# A nanobody against a phage head-tail adaptor

The surface this nanobody covers is a patch of strands and the adjoining N-terminal tip of a predicted SPP1 family phage head-tail adaptor from bacteria. It mixes aromatic and aliphatic side chains with charged ones. The structures here are computed, and every effect on binding is likewise a prediction, with no measurement behind it.

Target sequence: MIWRDVIDLITVTRTENDIGDTIEEETARQVFANKKSIRQSEFYQAMQTGLQPELMFEVRTSDYQGEKKLSYNNTTYSIIRTYTKNEEITELICSGLVGDG

Starting nanobody: QVQLQESGGGLVQAGGSLRLSCAASGTFSSINIMGWYRQAPGKEREFVAAIASMGLTNYADSVKGRFTISRDNAKNTVYLQMNSLKPEDTAVYYCAVSVQLAGSGGTSEYWGQGTQVTVSS

Backbone model:
């Protein structure tokens, strides 16, 4: 397995300051990734949920911490499903977030 | 059309150090990721370390803290400093790169021929 690319895994954290205001912070954590084709079974599951998968990324299982968004080539995607293929590889099934831009 | 030339392998006693180098040449727009992989006899090739053009590094757990990857973008060269070597580190070490091809050619991967590292007890 060779790592060919990077993505930013995005975490939104909500905290309160000393005066009670909610502060939303997005943090990006870059990880190595490989872009892969969407499997046919993912299209069938998308028909059931109404979410249309656009991209799939393989990442190291140890690098994935449950993030729900990622950025690739300046485009933000929603992580709509994950599949732990084995101890080393987790698949991230992604749908586009066109309106976030 | 990218060629990779590894160097720096050899025989070393346990606890010793080696520095591997790999220079990339040929036709490409940029090199996205440079990395090191290794294969011991009878085992599958495994990831050792990788570095992206902006400096992101990652290491296999078995080498973290002992190995350091770096790159010189001007020379298109990646280095692996291997310290505190153990007999378990004995393997053929391969340089591998992911490149952005010129024009609309997309990305491609290339492998070196490998360099033997042998760590004696």
């Amino acid at each position: 397995m060779i790592w060919r690319d990077v993505i930013d895994l995005i975490t939104v954290t909500r905290t309160e300051n000393d005066i009670g205001d909610t502060i939303e912070e997005e943090t990006a954590r870059q990880v190595f990734a490989n872009k892969k084709s969407i499997r046919q079974s993912e299209f069938y599951q998308a028909m059931q949920t109404g979410l249309q998968p656009e991209l799939m990324f393989e990442v190291r299982t140890s690098d994935y911490q449950g993030e729900k968004k990622l950025s690739y080539n300046n485009t933000t995607y929603s992580i709509i499903r994950t599949y732990t293929k084995n101890e080393e590889i987790t698949e991230l099934i992604c749908s586009g977030l066109v309106g976030d831009g | 059309q990218v060629q990779l030339q590894e160097s720096g392998g050899g025989l070393v006693q346990a606890g010793g150090s080696l520095r591997l180098s790999c220079a990339a040449s040929g036709t490409f727009s940029s090199i996205n990721i440079m990395g090191w992989y290794r294969q011991a006899p009878g085992k599958e090739r495994e990831f050792v370390a990788a570095i992206a053009s902006m400096g992101l590094t990652n290491y296999a757990d078995s080498v973290k803290g002992r190995f350091t990857i770096s790159r010189d973008n001007a020379k298109n060269t990646v280095y692996l400093q291997m310290n505190s070597l153990k007999p378990e580190d004995t393997a053929v070490y391969y340089c591998a790169v992911s490149v952005q091809l010129a024009g609309s050619g997309g990305t491609s991967e290339y492998w070196g021929q490998g360099t033997q590292v042998t760590v004696s007890s």

Residues are numbered sequentially along each chain, with no antibody numbering scheme. At the start, the binder's CDR2 covers target Q30, V31 and F32 and reaches R60. Binder I33, in CDR1, lies against target R4, D5 and F32, while CDR3 and the framework meet target I2 to R4. Each variant is built on the current lead, the best design so far, and compared with it.

## CDR2 and its neighbours

What happens with N58S in the binder's CDR2? The mutation is predicted to boost binding. Asparagine rests on target F32 and hydrogen-bonds to R60 and D63, while serine keeps F32 and R60 but lets go of D63. The shorter side chain may fit more easily, though the contacts do not explain the gain. This variant becomes the current lead.

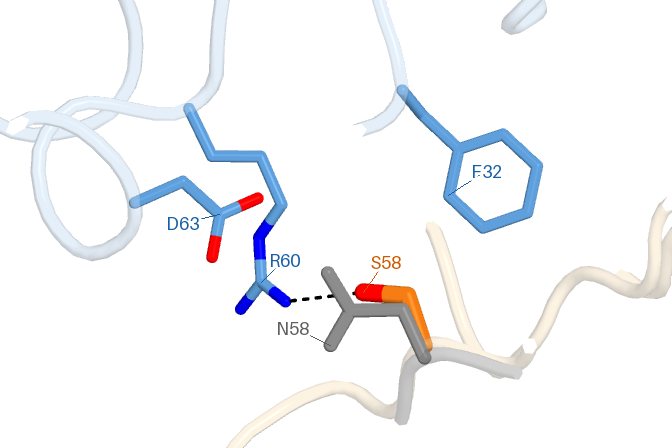
N58S near target F32, R60 and D63, with the old side chain gray, the new one orange and the target's residues blue. In every panel, a dashed line is a polar contact in that particular model; the discussion ignores those that don't recur across predictions.

How does N32E in CDR1 fare together with I51S in CDR2? The pair is predicted to diminish binding and is dropped. Binder N32 only grazes target R4, and I51 only grazes F32, yet the variant has no reliable docked position. Isoleucine at 51 usually faces a nanobody's core, so serine might loosen CDR2, but the mutations cannot be judged separately.

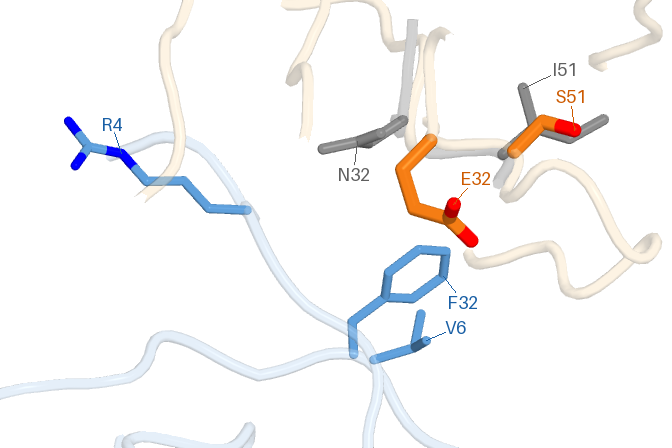
I51S and N32E with target R4, V6 and F32.

Suppose S58N restores the asparagine, with A102L and S108G in CDR3? This combination is predicted to diminish binding, so serine stays. Binder N58 regains its hydrogen bond to target D63, while positions 102 and 108 make no lasting contact before or after. The result agrees with the earlier preference for serine, although the CDR3 mutations may contribute.

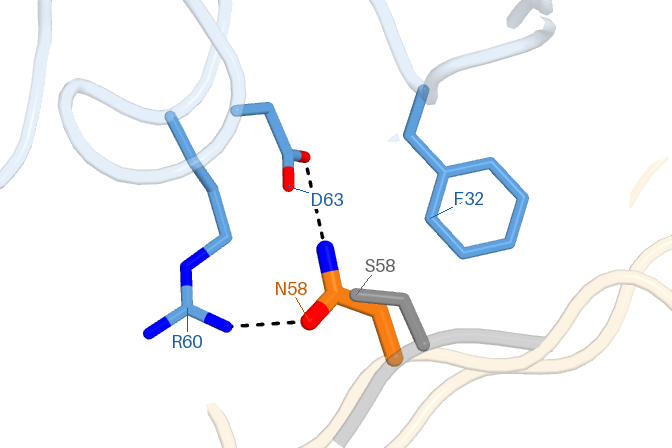
S58N beside target F32, R60 and D63.

## Around the target's first strand

What does I33Y do in CDR1? It is predicted to diminish binding sharply and is not kept. The binder's isoleucine nestles against target R4, D5 and F32, whereas with tyrosine no dependable arrangement of the complex emerges. Since this mutation stands alone, position 33 is clearly sensitive. The long, rigid ring probably does not fit the space.

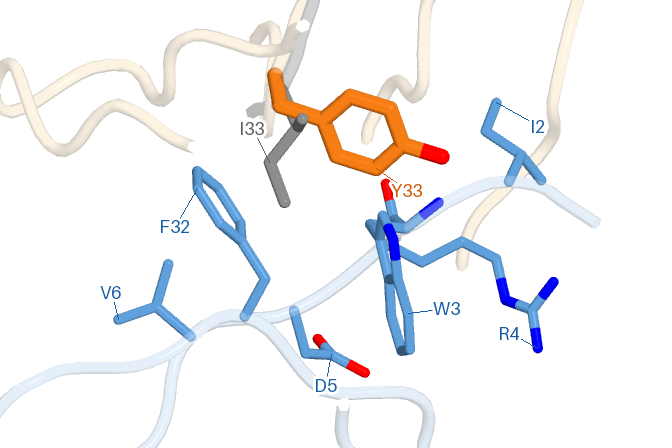
I33Y laid onto the earlier design's pose, among target I2, W3, R4, D5, V6 and F32.

And I33L, combined with L56T and T57A in CDR2 and S98L in CDR3? Together they are predicted to diminish binding greatly, and the current lead stands. Beforehand, binder I33 holds the contacts just described and L56 covers target V6 and Q30 to F32, while T57 and S98 touch only lightly. Afterwards, the binder's placement is uncertain. Reshaping both hydrophobic side chains is a plausible cause, though neither is isolated.

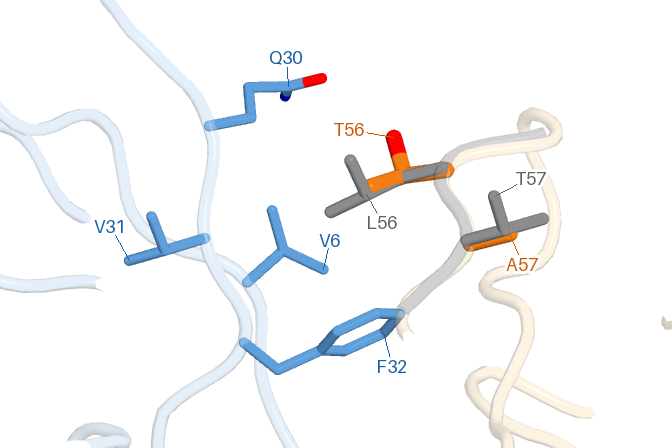
L56T and T57A laid onto the earlier design's pose, near target V6, Q30, V31 and F32.

Where does A96V, at the base of CDR3, leave the design? Predicted binding is essentially unchanged, and alanine stays. Both side chains lean on target I2. Nearby, binder Y37 shifts its hydrogen bond from the target's backbone at W3 to M1, S98 bonds to the R4 backbone and W111 meets I2, but F47 leaves W3 and R60. These exchanges seem to cancel.

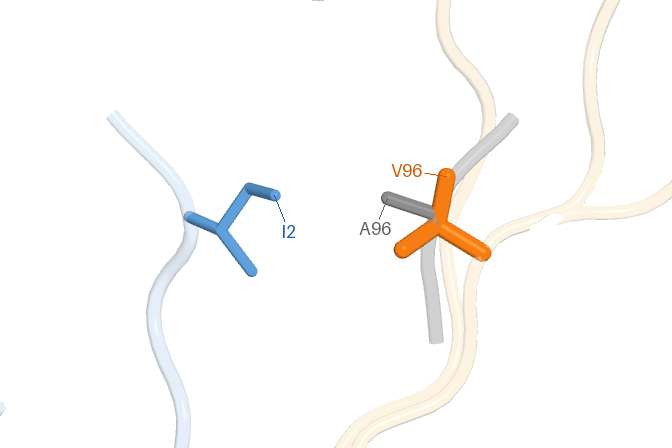
A96V next to target I2.

## The F32 patch and its charged borders

What comes of A50I, T57V and S58E in CDR2, with V97E in CDR3? The set is predicted to boost binding and becomes the current lead. Binder E58 stays on target F32, turns serine's hydrogen bond with R60 into a salt bridge, and adds a hydrogen bond to W3. I50 extends from F32 to W3, while positions 57 and 97 remain marginal.

The binder also shifts, bringing its I33 and Y37 onto target M1 as Y37 and F47 give up contacts with I2 and W3. Glutamate's length and charge suit the neighbouring arginine, but the credit belongs to the whole set.

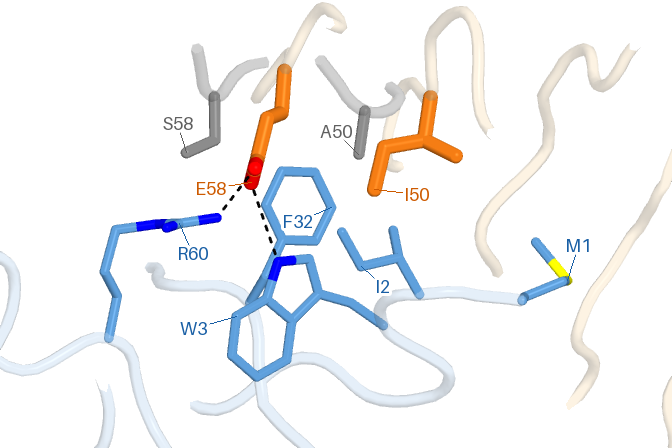
S58E and A50I with target M1, I2, W3, F32 and R60.

How do I50A, M54K and V57T play out, all in CDR2? They are predicted to diminish binding markedly and are set aside. Binder A50 keeps target F32 but cannot reach W3, and E109 loses a hydrogen bond to the M1 backbone. K54 lies along target Q30, as methionine does, and adds a salt bridge to D8. Position 57 skims F32 either way. These modest changes do not readily explain so large a drop.

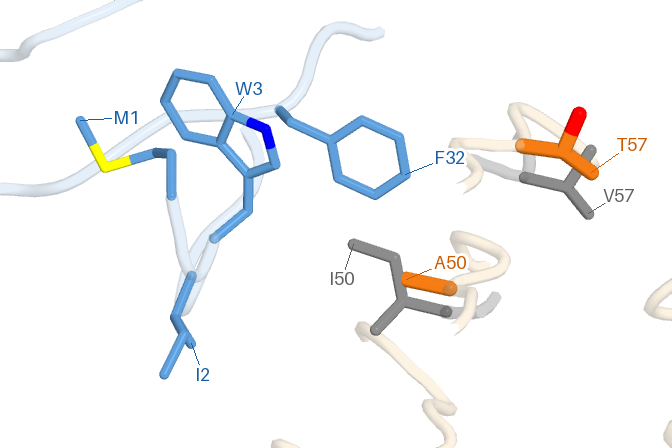
I50A and V57T near target M1, I2, W3 and F32.

What if I50A comes with A52S, S98G and S108G? A steep fall in binding is predicted, and none is adopted. In the current lead, binder I50 and A52 sit on target F32, S98 lies against M1 and R4 and bonds to the R4 backbone, and S108 hardly makes contact. The variant cannot be placed with confidence. The glycines may make CDR3 too flexible, or the polar serine may sit poorly on F32.

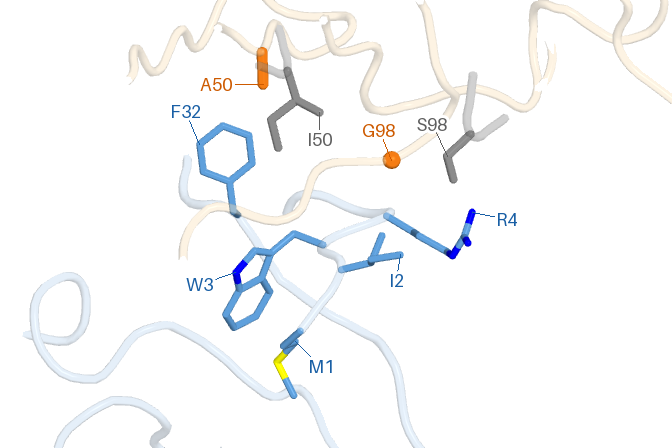
I50A and S98G with target M1, I2, W3, R4 and F32.

What follows from I33E, plus G105N and T107V in CDR3? These mutations are predicted to diminish binding severely, leaving the current lead in place. Binder I33 now spans target M1, R4, D5, V6 and F32, the backbone of T107 bonds to R4, and G105 brushes K35. The variant yields no trustworthy complex. A carboxylate among hydrophobic groups and beside target D5 is the likeliest cost, although the other mutations may share it.

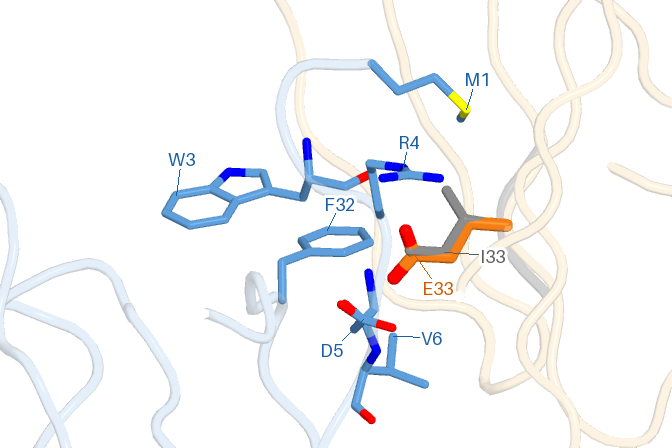
I33E laid onto the earlier design's pose, among target M1, W3, R4, D5, V6 and F32.

How does the design respond to L56A, E58Q and E97D? The three are predicted to diminish binding by a wide margin and are discarded. Binder A56 retains target F32 but loses Q30 and V31. Neutral Q58 still bonds to W3, but gives up F32 and the R60 salt bridge, and D97 drifts out of contact. The binder shifts, taking its I33 and Y37 off target M1. Less hydrophobic cover and a lost charge pair probably both matter.

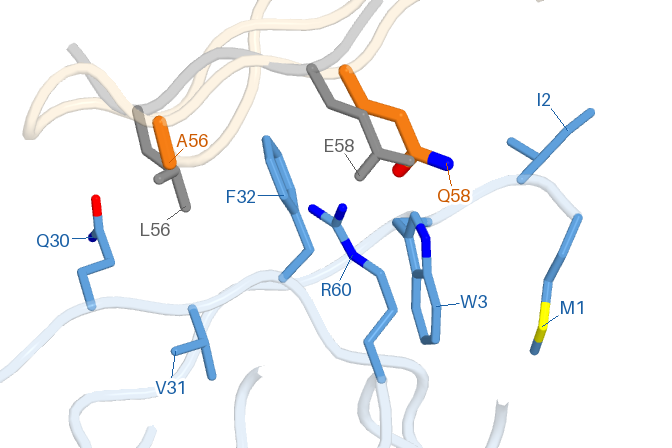
E58Q and L56A with target M1, I2, W3, Q30, V31, F32 and R60.

What about I50A and M54K, this time with L56I? This trio is predicted to boost binding and takes over as the current lead. Binder A50 again gives up target W3, and I56 covers Q30 to F32 just as leucine does. K54 pairs with target D8 and adds a backbone hydrogen bond to Q30, while binder S53 also bonds to Q30 and W111 reaches M1.

The same I50A and M54K appear in the much poorer variant with V57T, so the difference lies at binder positions 56 and 57. Isoleucine and valine are both branched near the backbone and favor strands, so together they may steady CDR2.

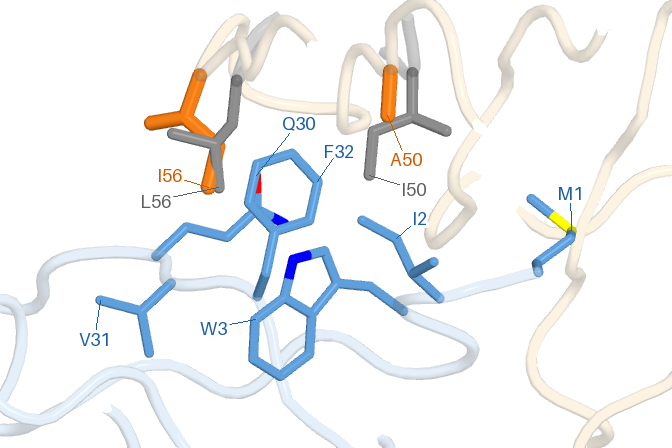
L56I and I50A near target M1, I2, W3, Q30, V31 and F32.

## The outer loops and the N-terminal tip

What is the effect of S30R in CDR1 with E97V in CDR3? A boost in binding is predicted, and both mutations carry forward. Serine at binder position 30 makes no stable contact, but arginine is long enough to hydrogen-bond to target N73. Binder Q100 also settles against N73, and N32 against V6. Position 97 only skims target M1 in either form, so the wider footprint is the more visible explanation, though restoring valine may help too.

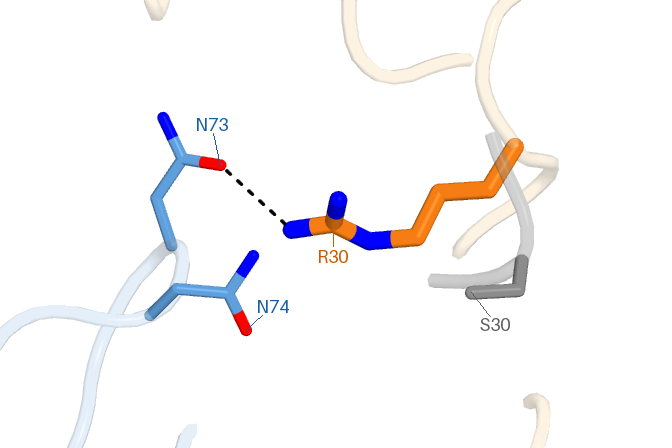
S30R beside target N73 and N74.

How about G105L alone, in CDR3? Binding is predicted to stay about level, and glycine remains. The backbone of binder G105 hydrogen-bonds to target Y72, whereas leucine finds no regular partner. That bond at the rim appears dispensable, and the added bulk buys nothing.

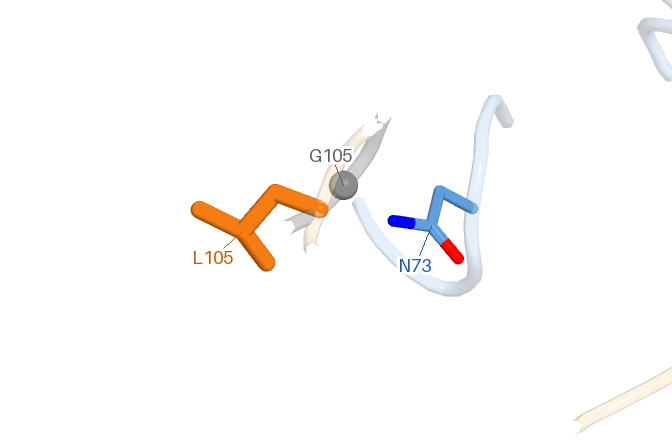
G105L near target N73.

Where do A50R, I56V, S98G and G105D take the design? They are predicted to diminish binding and are left behind. Binder R50 keeps target F32, reaches W3 and bonds to the M1 backbone, but brings its positive charge close to R60. V56 loses target V31, G98 loses M1 and its bond to R4, and D105 trades a backbone bond with Y72 for one with K35. Although binder R30 and N32 gain polar contacts with target D5, I33 and Y37 come off M1. Repulsion and thinner packing plausibly outweigh the additions.

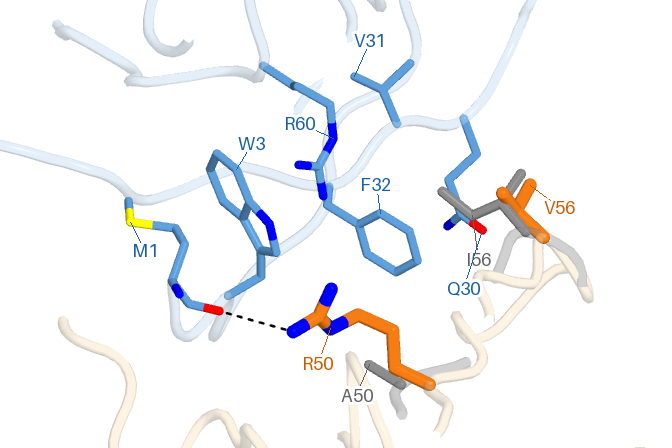
A50R and I56V with target M1, W3, Q30, V31, F32 and R60.

What results from S53K, S98F and S108D? The variant is predicted to diminish binding substantially and is not retained. Binder K53 loses serine's hydrogen bond to target Q30. F98 rests on I2 and R4, without serine's bond to the R4 backbone, and D108 makes no settled contact. Binder R30 also leaves target N73, and E58 comes near the like-charged D63. Large side chains in place of small serines may push the interface out of register.

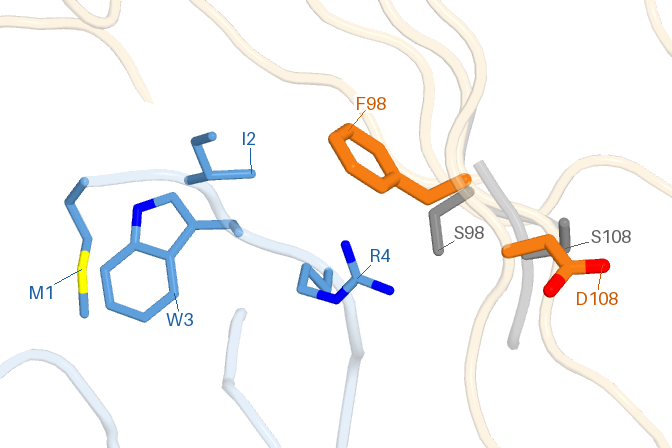
S98F and S108D near target M1, I2, W3 and R4.

What does S108D do when paired with E109D? Little change in binding is predicted, so the current lead is kept. Binder position 108 loses only a glancing touch with target R4. D109 preserves glutamate's salt bridge to R4 and its contact with M1, though not its hydrogen bond to the M1 backbone. Either acid seems able to serve here.

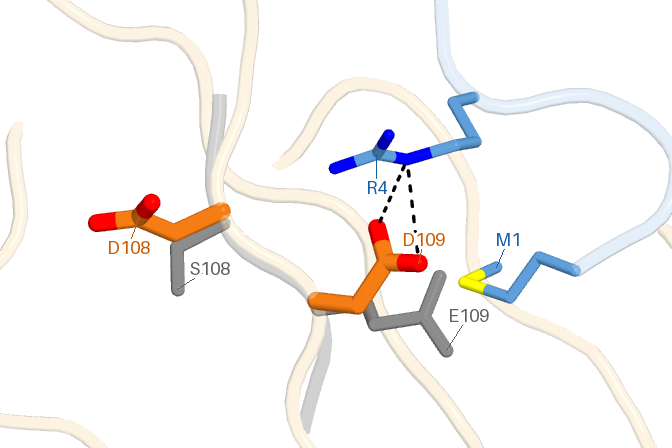
E109D and S108D beside target M1 and R4.

## What this target wants

The best design overall is the one reached with S30R and E97V. It differs from the start by S30R, M54K, L56I, T57V and N58E. Its modelled interface is confident, and its predicted binding is far stronger than the starting nanobody's.

Final sequence: QVQLQESGGGLVQAGGSLRLSCAASGTFSRINIMGWYRQAPGKEREFVAAIASKGIVEYADSVKGRFTISRDNAKNTVYLQMNSLKPEDTAVYYCAVSVQLAGSGGTSEYWGQGTQVTVSS

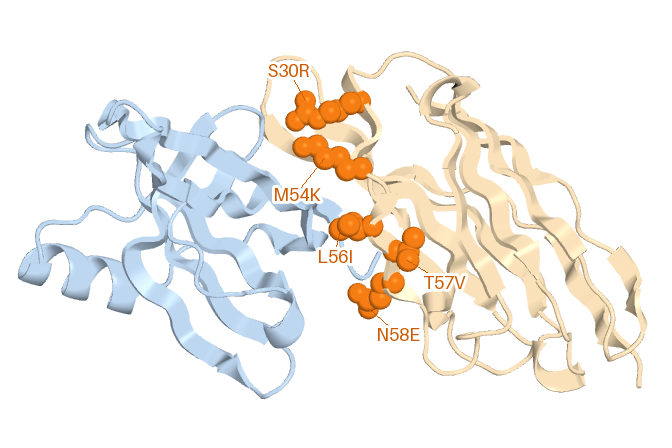
The whole final complex, with the target pale blue, the binder pale orange and side chains that differ from the start as orange spheres.

The predictions favor a hydrophobic centre over target M1, V6, V31 and F32, built from isoleucines at binder positions 33 and 56 with Y37 alongside. Alanines at 50 and 52 suffice against F32, and valine at 57 may support the loop. Small serines at 53 and 98 supply hydrogen bonds to target Q30 and the R4 backbone.

Around that centre, they favor complementary partners: binder E58 for target R60, an acid at 109 for R4, lysine at 54 for D8, and arginine at 30 reaching N73. Most of these preferences come from combined mutations and are correspondingly tentative.

The clearest thing to avoid is an aromatic ring such as tyrosine at binder position 33. Variants also fare poorly when they put a charge there, shrink position 56, replace the serine at 53 or 98, or place arginine beside target R60. Extra bulk at binder position 96 or 105 brings no predicted benefit.